The target was a MoaD/ThiS family protein from Bdellovibrio, and the site on it set a mixed chemical problem. Greasy strand residues lay beside lysines and acids, and next to them ran a proline-rich tail ending in glycines, which have no side chains to grip. A binder therefore had to bury hydrophobic surface, answer charges of both signs, and find hydrogen bonds on bare backbone. Proteins of this family are known for carrying sulfur on a C-terminal glycine pair.

Target sequence: MKIDIKLFGQAKDYFPTSHFQIMSEKESLTVAEIKMKLISQALQPEKSRALIEDSALATEVRVLQNHEQITSGGVIFVLPPVCGG

The binder was an antibody Fv, with heavy chain HC and light chain LC, numbered sequentially along each chain.

Starting binder sequence: VH: QVQLVQSGGEVKKPGASVKVSCKASGYNFLYSIISWVRQAPGQGLEWMGWILPVIGLAKYAQKVQGRVSMTIDTHTSTANMELRSLRSDDTAVYYCAKDGEKKDDGVSDDKMAVWGQGTTVTVSS VL: DVVMTQSPLSLPVTLGQPASISCRSSQSLLLSNGFTYLSWFQQRPGQSPRRLIYKASNRFSGVPDRFSGSGSGTDFTLKISRVEAEDVGVYYCMQDVVLPFTFGGGTKVEIK

A model of the two together, with the target as the first chain:
């Protein structure tokens, strides 16, 4: 599946762009799996871990719970606890 | 052209509520955080909170928690801030400000890049 | 909350001369990603605040090069190399490393 990432707040400073795509061969991804992919693509993966793990992930309609998963591509907002997002 | 245009000034009595609106134009309203900042007469700036329009998620400064509501009207591209149970020390100019967009250079920071003109709220007994 | 302390509170300057404003934070604004989350704003009389500097030292678009920011950690400086009449106003530092975002108390720059 293809996931469009939009970053907010301090999350923007860990990536070269504030929006990009992540790809997965899986048909479903949990919030935790999406976060692991985000960490792996950060400019400095281990320095991004705490911020990304503490971030909320949201669709255009709601904030996702940590145990939830997505089964189709789409837009995911990355909302860190700091800088309003 | 990116603009934030705020509602007109208001005079209120203690215990009343006020709603300040902030109409956005010239950018993708849903995906930029709007912050609210106030400035009491002759004093400095105080951050009140922010809202992400696309999902209506807001965070408030603890000092105003419980008295403030920040909302979005997506149809009119308008952010609203309501402050309830007004006191005389709520007299201030209230500003909305939006984050700008990050350039693809890894350095740019766009927080509070564009500001509304301010809305004067006077609370007098 | 992170306390932001500015000095001086009032800064009378002569046109064409340099000006220097200090800001100190109660905790480091430098994160492990290498960025320092300190901004400077200008508020001219009767106007909304205007962003000048972000991430301690970067000028915002349209800001004249006579403005420069420096510092790291907890101690920061805004410099105006040659003060112009339009630079009159109040200058604020702000941290955006943790919520709530907090501003310094302001430094009033005025022509003497």
């Amino acid at each position: 599946m293809k996931i469009d990432i939009k970053l907010f707040g301090q999350a923007k400073d860990y990536f070269p762009t504030s929006h990009f795509q992540i790809m997965s061969e899986k048909e479903s991804l949990t919030v935790a799996e999406i976060k692991m992919k985000l960490i792996s693509q950060a400019l400095q993966p281990e320095k991004s871990r705490a911020l990304i793990e503490d971030s909320a992930l949201a669709t255009e309609v709601r904030v996702l719970q940590n145990h939830e998963q997505i089964t189709s591509g789409g837009v995911i907002f990355v909302l860190p606890p700091v800088c309003g997002g | 052209q990116v603009q934030l245009v705020q509602s007109g000034g208001e005079v209120k009595k203690p215990g009343a509520s006020v709603k300040v609106s902030c109409k956005a134009s010239g950018y993708n309203f849903l995906y930029s955080i709007i912050s609210w900042v106030r400035q009491a007469p002759g004093q400095g700036l105080e951050w009140m909170g922010w809202i992400l329009p696309v999902i209506g998620l807001a965070k408030y400064a603890q000092k105003v928690q419980g008295r403030v509501s920040m909302t979005i009207d997506t149809h009119t591209s308008t952010a609203n801030m309501e402050l309830r149970s007004l006191r005389s020390d709520d007299t201030a100019v209230y500003y909305c400000a939006k984050d700008g967009e990050k350039k693809d250079d890894g350095v740019s920071d766009d927080k509070m890049a564009v500001w509304g003109q301010g809305t004067t709220v006077t609370v007098s007994s | 909350d992170v306390v932001m302390t500015q000095s001086p509170l009032s800064l009378p300057v002569t046109l064409g001369q340099p000006a220097s404003i200090s800001c100190r934070s109660s905790q480091s604004l430098l994160l492990s990603n290498g960025f320092t989350y300190l901004s400077w704003f200008q508020q001219r009389p009767g106007q909304s605040p205007r962003r000048l500097i972000y991430k301690a030292s970067n000028r915002f678009s349209g800001v004249p090069d006579r403005f420069s920011g420096s510092g790291s950690g907890t101690d920061f400086t805004l410099k105006i190399s040659r003060v112009e009449a339009e630079d009159v106003g109040v200058y604020y530092c702000m941290q955006d490393v943790v919520l709530p975002f907090t501003f310094g108390g302001g430094t009033k720059v005025e022509i003497k």

Every structure here was computed, and every gain or loss in binding is a shift in the score a structure prediction model gave the variant's interface; nothing was measured.

In the starting model, HC covered the target's hydrophobic strands. Y31 in CDR-H1 and L52, V54 and I55 in CDR-H2 lay over F8, F77, L79, V61 and E60. LC took the polar side: K55 in CDR-L2 paired with D13, and CDR-L1 and CDR-L3 worked around Q10, Y14 and K47.

The first step was HC Y31N, in CDR-H1, and it was predicted to diminish binding. Y31 had rested against target K6 and F77 and hydrogen-bonded to E60. N31 could not be placed reliably in the model. Asparagine is smaller and has no aromatic ring, so it was probably a poor substitute beside F77. The starting design remained the parent sequence.

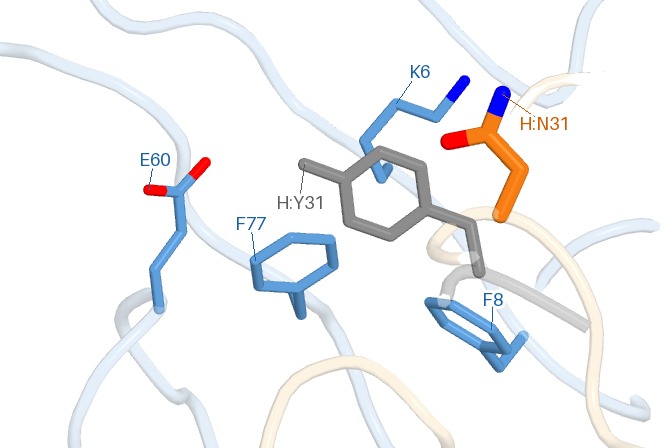
HC Y31N, with the old side chain in gray, the new one in orange and target residues K6, F8, E60 and F77 in blue. In every panel, a dashed line is a polar contact in that particular model; only those that persist from model to model count as bonds in the text.

Next came HC S35T, also in CDR-H1. Computed binding went up, and T35 was carried forward. S35 had made no lasting contact with the target, whereas the T35 side chain hydrogen-bonded to the backbone of G84 and lay against that glycine. Threonine keeps serine's hydroxyl and adds a methyl group, which may have helped it reach both kinds of contact.

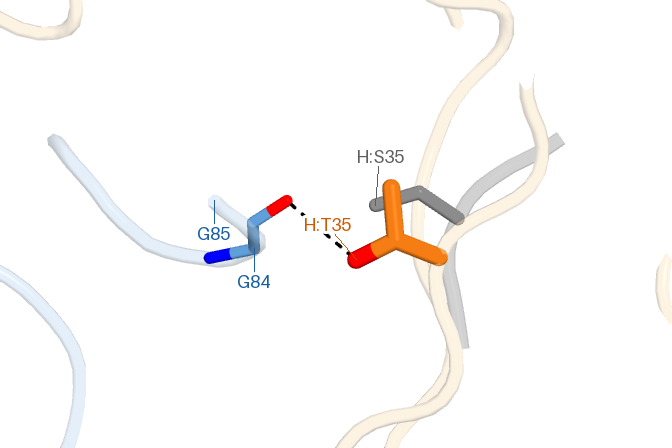
HC S35T beside target residues G84 and G85.

The following step paired HC V54A, in CDR-H2, with LC Y37R, in CDR-L1. The pair came out behind the parent sequence in the prediction and was dropped. A54 still touched target F77 but lost E60. R37 kept its contact with Q10 and exchanged tyrosine's hydrogen bond to D13 for a salt bridge, while LC N33 lost its hydrogen bond to Y14. The added charge pairing evidently did not offset the other changes, though the step cannot say which mutation cost more.

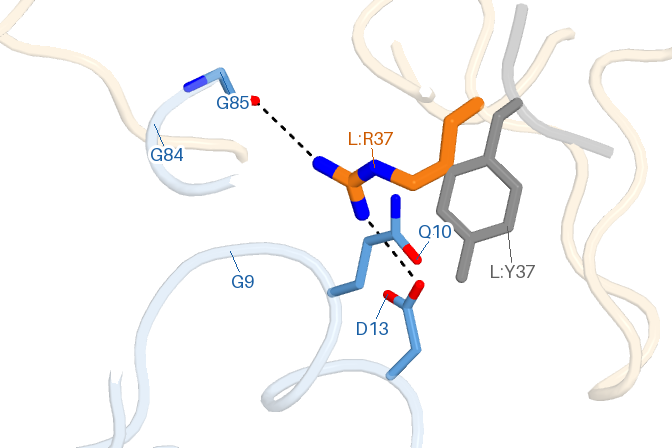
LC Y37R near target residues G9, Q10, D13, G84 and G85.

HC L52M in CDR-H2 was then combined with HC G100P in CDR-H3, and predicted affinity fell sharply. L52 had sat against target F8 and L79, while G100 had only grazed K12. Neither replacement settled into a dependable position. Methionine is hydrophobic too, so loss of greasiness is not an obvious cause, and the contacts do not show which mutation did the damage. The parent sequence stayed unchanged.

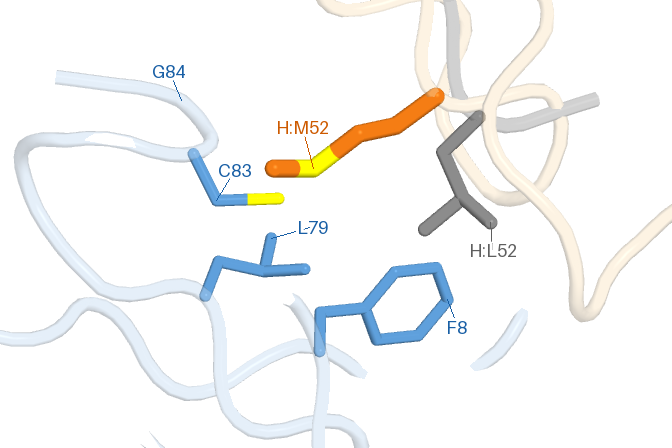
HC L52M near target residues F8, L79, C83 and G84.

HC L57F, at the CDR-H2 position facing target V63, was tried alone. It was predicted to diminish binding by a large margin and was not kept. Yet F57 held on to V63 and added L79, and HC T35 gained contacts with G85. The contacts do not explain this result, which is a warning against judging a mutation by its new contacts alone.

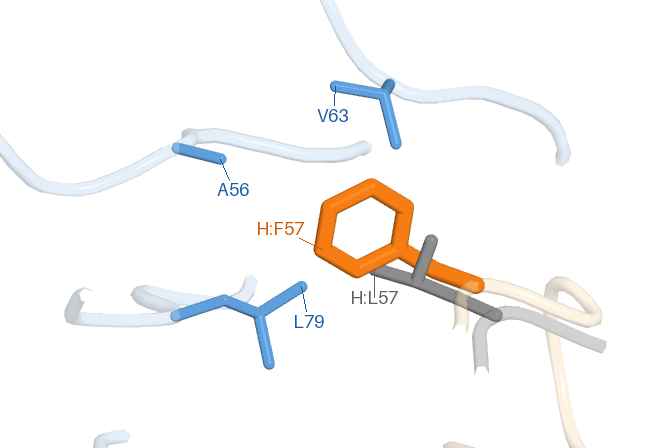
HC L57F beside target residues A56, V63 and L79.

Two CDR-H2 mutations followed together, HC L52V and HC I55D. The double variant fell far behind the parent sequence in the prediction and was set aside. L52 had covered F8 and L79, and I55 had covered E60 and V61; neither new side chain had a trustworthy placement. An aspartate next to the acidic E60 would be expected to meet like charge, a likely part of the problem, but the shorter valine was not tested separately.

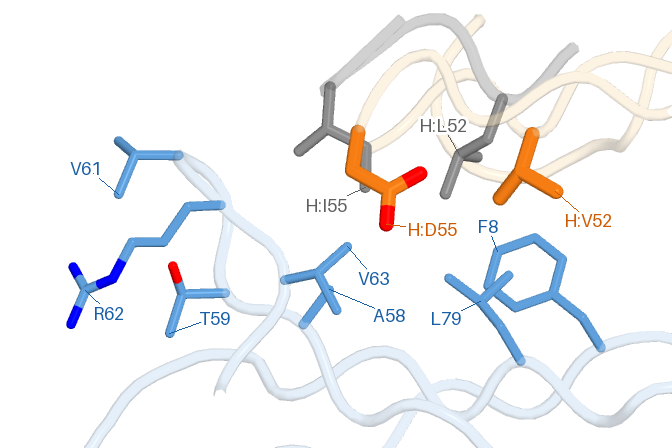
HC I55D and L52V, laid onto the earlier design's pose, near target residues F8, A58, T59, V61, R62, V63 and L79.

HC L57F then returned, this time with HC K111G in CDR-H3. Computed binding went up, and both mutations joined the parent sequence. F57 now lay against target A56, V63 and L79. K111 had leaned on G85, and G111 only skimmed the glycine tail. LC R51, a framework residue, gained a hydrogen bond to the backbone of G85, and LC D96 came to rest on the same residue. Some contacts went the other way: HC W50 left G84, and LC S32 and N33 lost hydrogen bonds to K47 and Y14. Since F57 alone had fared so badly in the same parent, K111G made the difference in its company, perhaps by removing bulk near the tail. K111G alone was never tested.

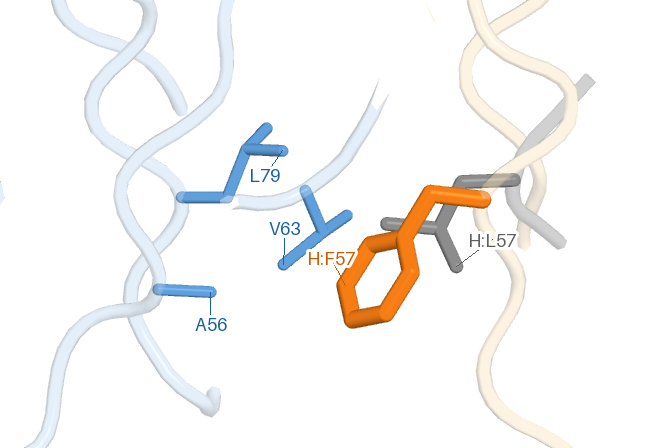
HC L57F, from the pair with K111G, beside target residues A56, V63 and L79.

The next pair was HC I55S, in CDR-H2, and LC Y37F, in CDR-L1. Predicted affinity dropped steeply, and neither was kept. I55 had covered target E60 and V61; Y37 had touched Q10 and hydrogen-bonded to D13. Both replacements were poorly defined in the model. Serine offers little hydrophobic surface and phenylalanine has no hydroxyl, so either loss could have contributed.

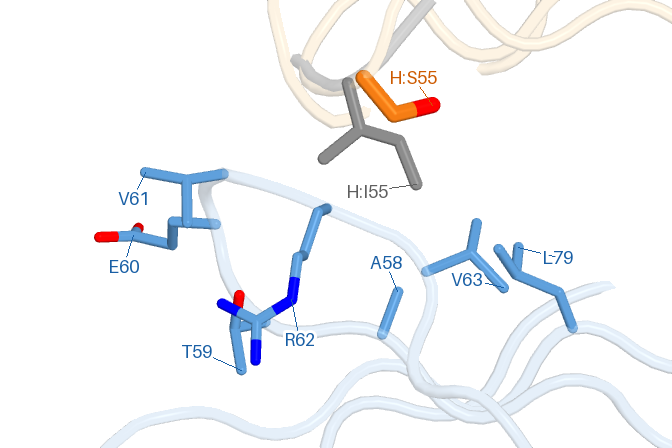
HC I55S, laid onto the earlier design's pose, near target residues A58, T59, E60, V61, R62, V63 and L79.

LC V97D, in CDR-L3, came out ahead of the parent sequence in the prediction and was carried forward. The backbone of residue 97 hydrogen-bonded to target Q10 both before and after. The changes appeared elsewhere: HC W50 touched L79 and hydrogen-bonded to the backbone of P81, and LC N33 regained its hydrogen bond to Y14. No contact was seen for the new carboxylate itself, so its direct role remains unexplained.

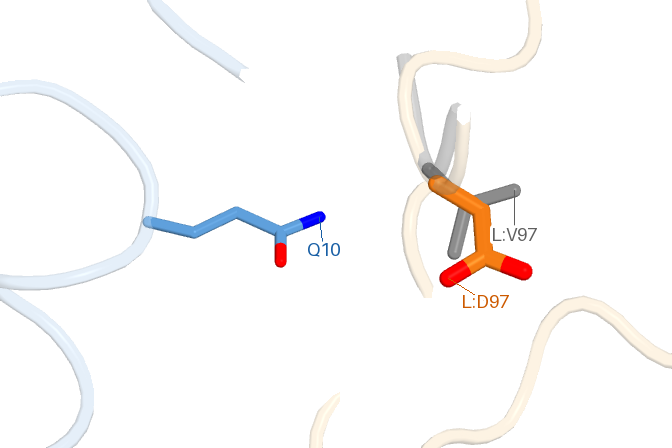
LC V97D beside target residue Q10.

In CDR-L1, LC L31N and LC S32N were introduced together, and the pair was predicted to boost binding. Both entered the parent sequence. L31 had only brushed target Q10 and Y14, while N31 hydrogen-bonded to Y14. S32 had used its backbone to bond to K47; the N32 side chain instead bonded to K47's backbone and also to Y14. Asparagine's amide can form hydrogen bonds that leucine's side chain cannot, which probably suits this polar patch. In exchange, LC N33 lost its bond to Y14 and Y37 its packing against D13. The two mutations were not separated.

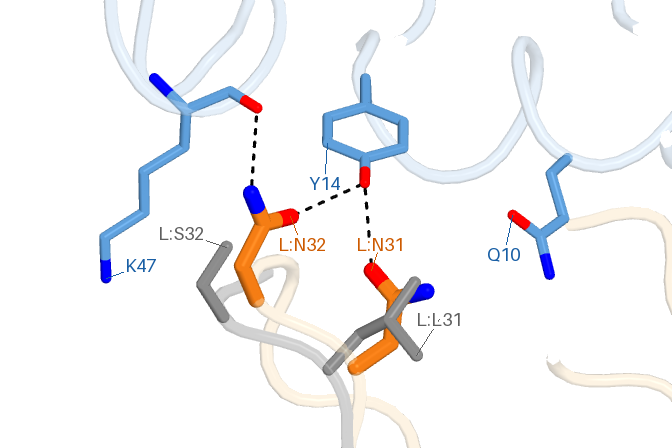
LC S32N and L31N near target residues Q10, Y14 and K47.

HC D105N, in CDR-H3, and LC V98Y, in CDR-L3, were tried next, and computed binding went down. Both original residues sat at the margin, D105 near target P16 and V98 near V82, and neither replacement made a steady contact. Meanwhile the backbone bond from LC D97 to Q10 disappeared and LC F101 came away from G84, although LC M94 reached G85. The bulkier tyrosine may have disturbed its loop, but the pairing leaves that open. The parent sequence was retained.

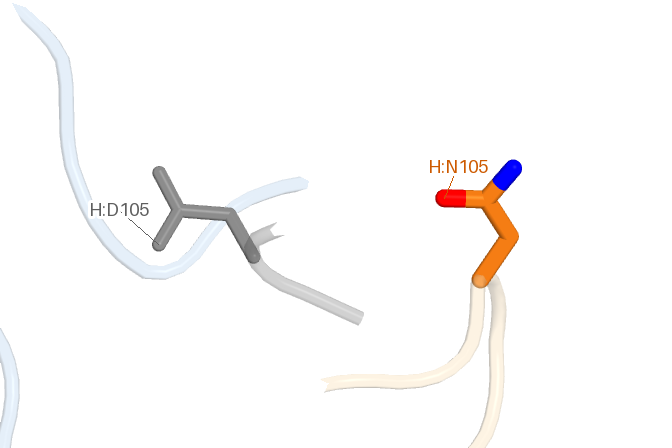
HC D105N, with the old binder laid onto the new pose and no target residue close enough to be drawn.

HC V107Y, in CDR-H3, left predicted affinity essentially level, so it was not adopted. V107 had scarcely met target D13, whereas Y107 lay against K6 and F77. HC Y31 and V54 already contacted F77, so another aromatic ring there may have been largely redundant.

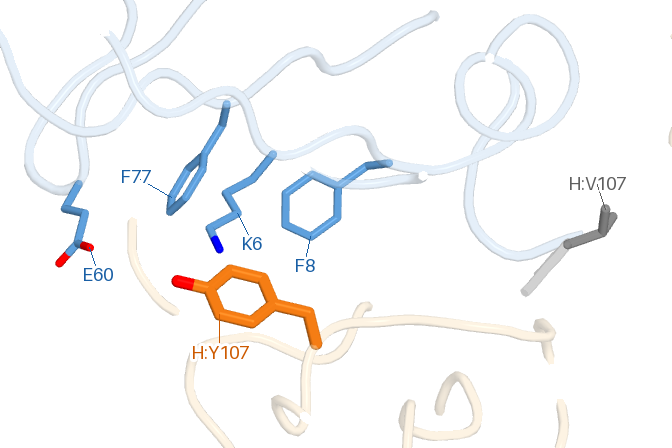
HC V107Y, with the old binder laid onto the new pose, near target residues K6, F8, E60 and F77.

With HC V54I, in CDR-H2, the prediction again showed practically no change, and V54 stayed. Both side chains rested on target F77, and isoleucine added contact with E60. The two are similar in size and equally greasy, which fits the flat result.

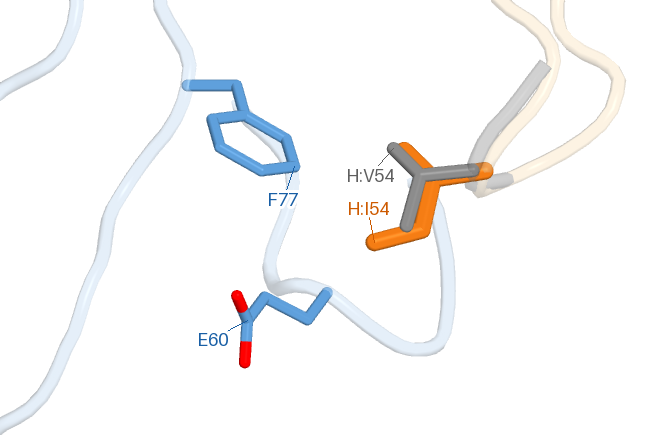
HC V54I beside target residues E60 and F77.

HC Y31L, in CDR-H1, was joined with LC K55N, in CDR-L2. The pair was predicted to diminish binding severely and was rejected. Y31 had lain against target F77, and K55 had formed a salt bridge with D13; neither replacement had a reliable position. Neutral asparagine cannot form that salt bridge, and leucine lacks the aromatic ring, but their shares of the loss are unknown.

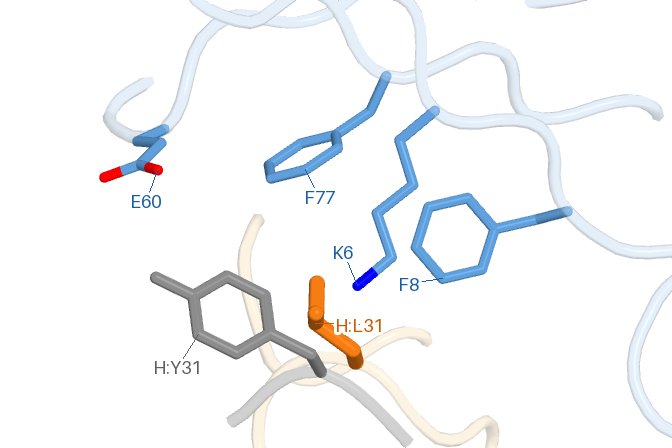
HC Y31L, laid onto the earlier design's pose, near target residues K6, F8, E60 and F77.

LC N33T, in CDR-L1, was tested by itself, and predicted affinity fell. N33 had rested against target Y14, and T33 bonded to it through its backbone. LC F35 and HC W50 found new contacts, but N31 and N32 lost their hydrogen bonds to Y14, and N32 also lost the one to K47's backbone. Losing that polar network probably outweighed the gains. N33 was kept.

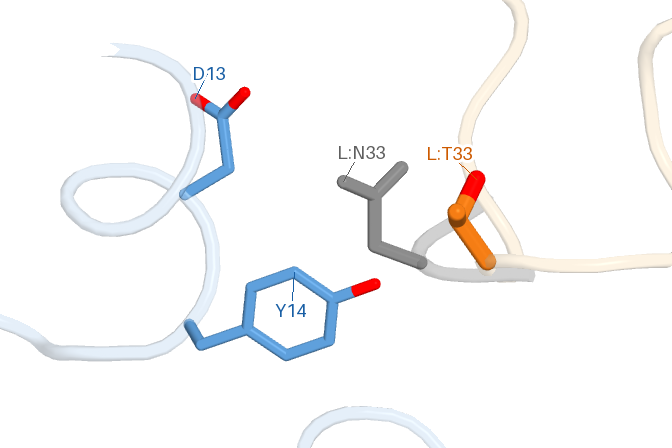
LC N33T beside target residues D13 and Y14.

LC Y37N, another single CDR-L1 mutation, came out behind the parent sequence. Y37 had covered target Q10 and hydrogen-bonded to D13, while N37 hardly reached either. HC W50 also switched its hydrogen bond from the backbone of P81 to that of C83, and LC L99 left P81. Asparagine's smaller size is the likeliest reason.

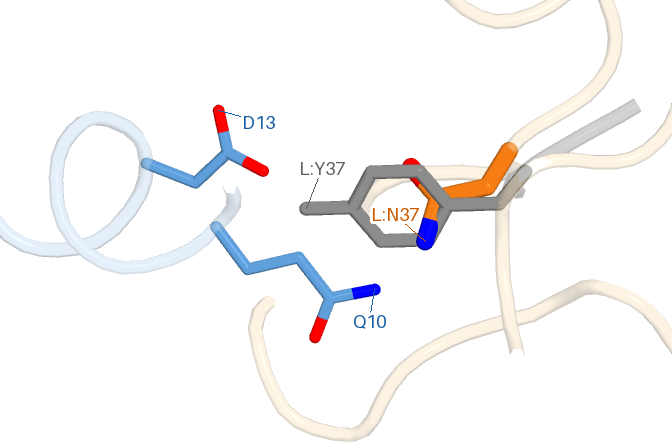
LC Y37N beside target residues Q10 and D13.

LC F35W and LC Y37L then changed CDR-L1 together, and computed binding went down heavily. W35 stayed against target D13 and L37 against Q10, but leucine could not make tyrosine's hydrogen bond to D13. N31 also lost its bond to Y14, and W50 shifted away from L79 and P81. The loss of the hydroxyl fits the result, though the tryptophan may have contributed. Neither was kept.

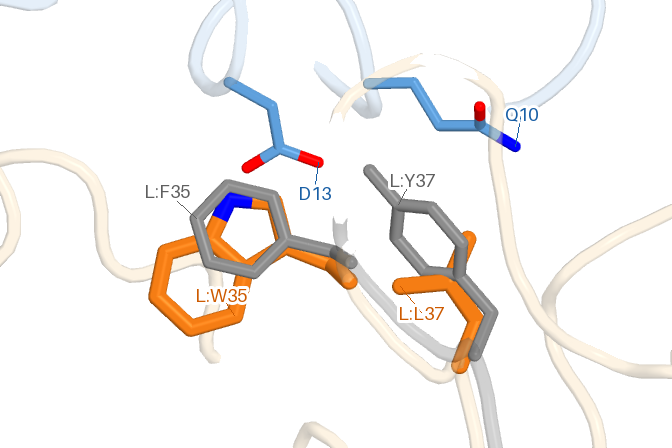
LC Y37L and F35W near target residues Q10 and D13.

The overall best was therefore the parent sequence carrying HC S35T, L57F and K111G with LC L31N, S32N and V97D. Its binding was predicted to be far stronger than the starting design's.

Final binder sequence: VH: QVQLVQSGGEVKKPGASVKVSCKASGYNFLYSIITWVRQAPGQGLEWMGWILPVIGFAKYAQKVQGRVSMTIDTHTSTANMELRSLRSDDTAVYYCAKDGEKKDDGVSDDGMAVWGQGTTVTVSS VL: DVVMTQSPLSLPVTLGQPASISCRSSQSLLNNNGFTYLSWFQQRPGQSPRRLIYKASNRFSGVPDRFSGSGSGTDFTLKISRVEAEDVGVYYCMQDDVLPFTFGGGTKVEIK

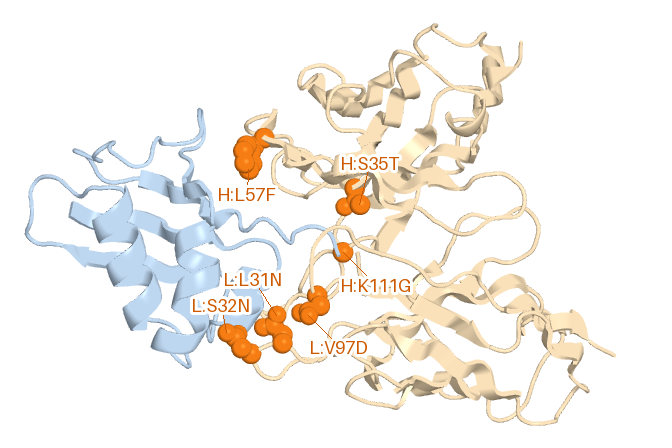
The whole final complex, with the target in pale blue, the binder in pale orange and the side chains that differ from the start as orange spheres.

For this target, the predictions favored a greasy, well-fitted HC surface over F8, F77, L79 and V63. At HC 31 they favored tyrosine: asparagine alone did worse, and leucine did much worse alongside another mutation. At HC 54, valine and isoleucine were interchangeable. HC L52 and I55 were best left alone, although their replacements were tested only in pairs. Phenylalanine at HC 57 was favored only with glycine at HC 111. Near the glycine tail, small residues and a side chain able to bond to backbone, such as HC T35, looked most suitable.

On the LC side, the predictions favored polar side chains facing Y14 and K47, with asparagines at 31, 32 and 33. They also favored tyrosine at LC 37, where ring and hydroxyl together served Q10 and D13; no substitute matched it, though only asparagine was tested alone. Keeping lysine at LC 55 opposite D13 was the prudent choice, on paired evidence. Aspartate at LC 97 was favored for reasons the contacts do not show. The changes to avoid were an acid beside E60, small polar replacements for the large contact residues, and any mutation chosen only because it adds a contact.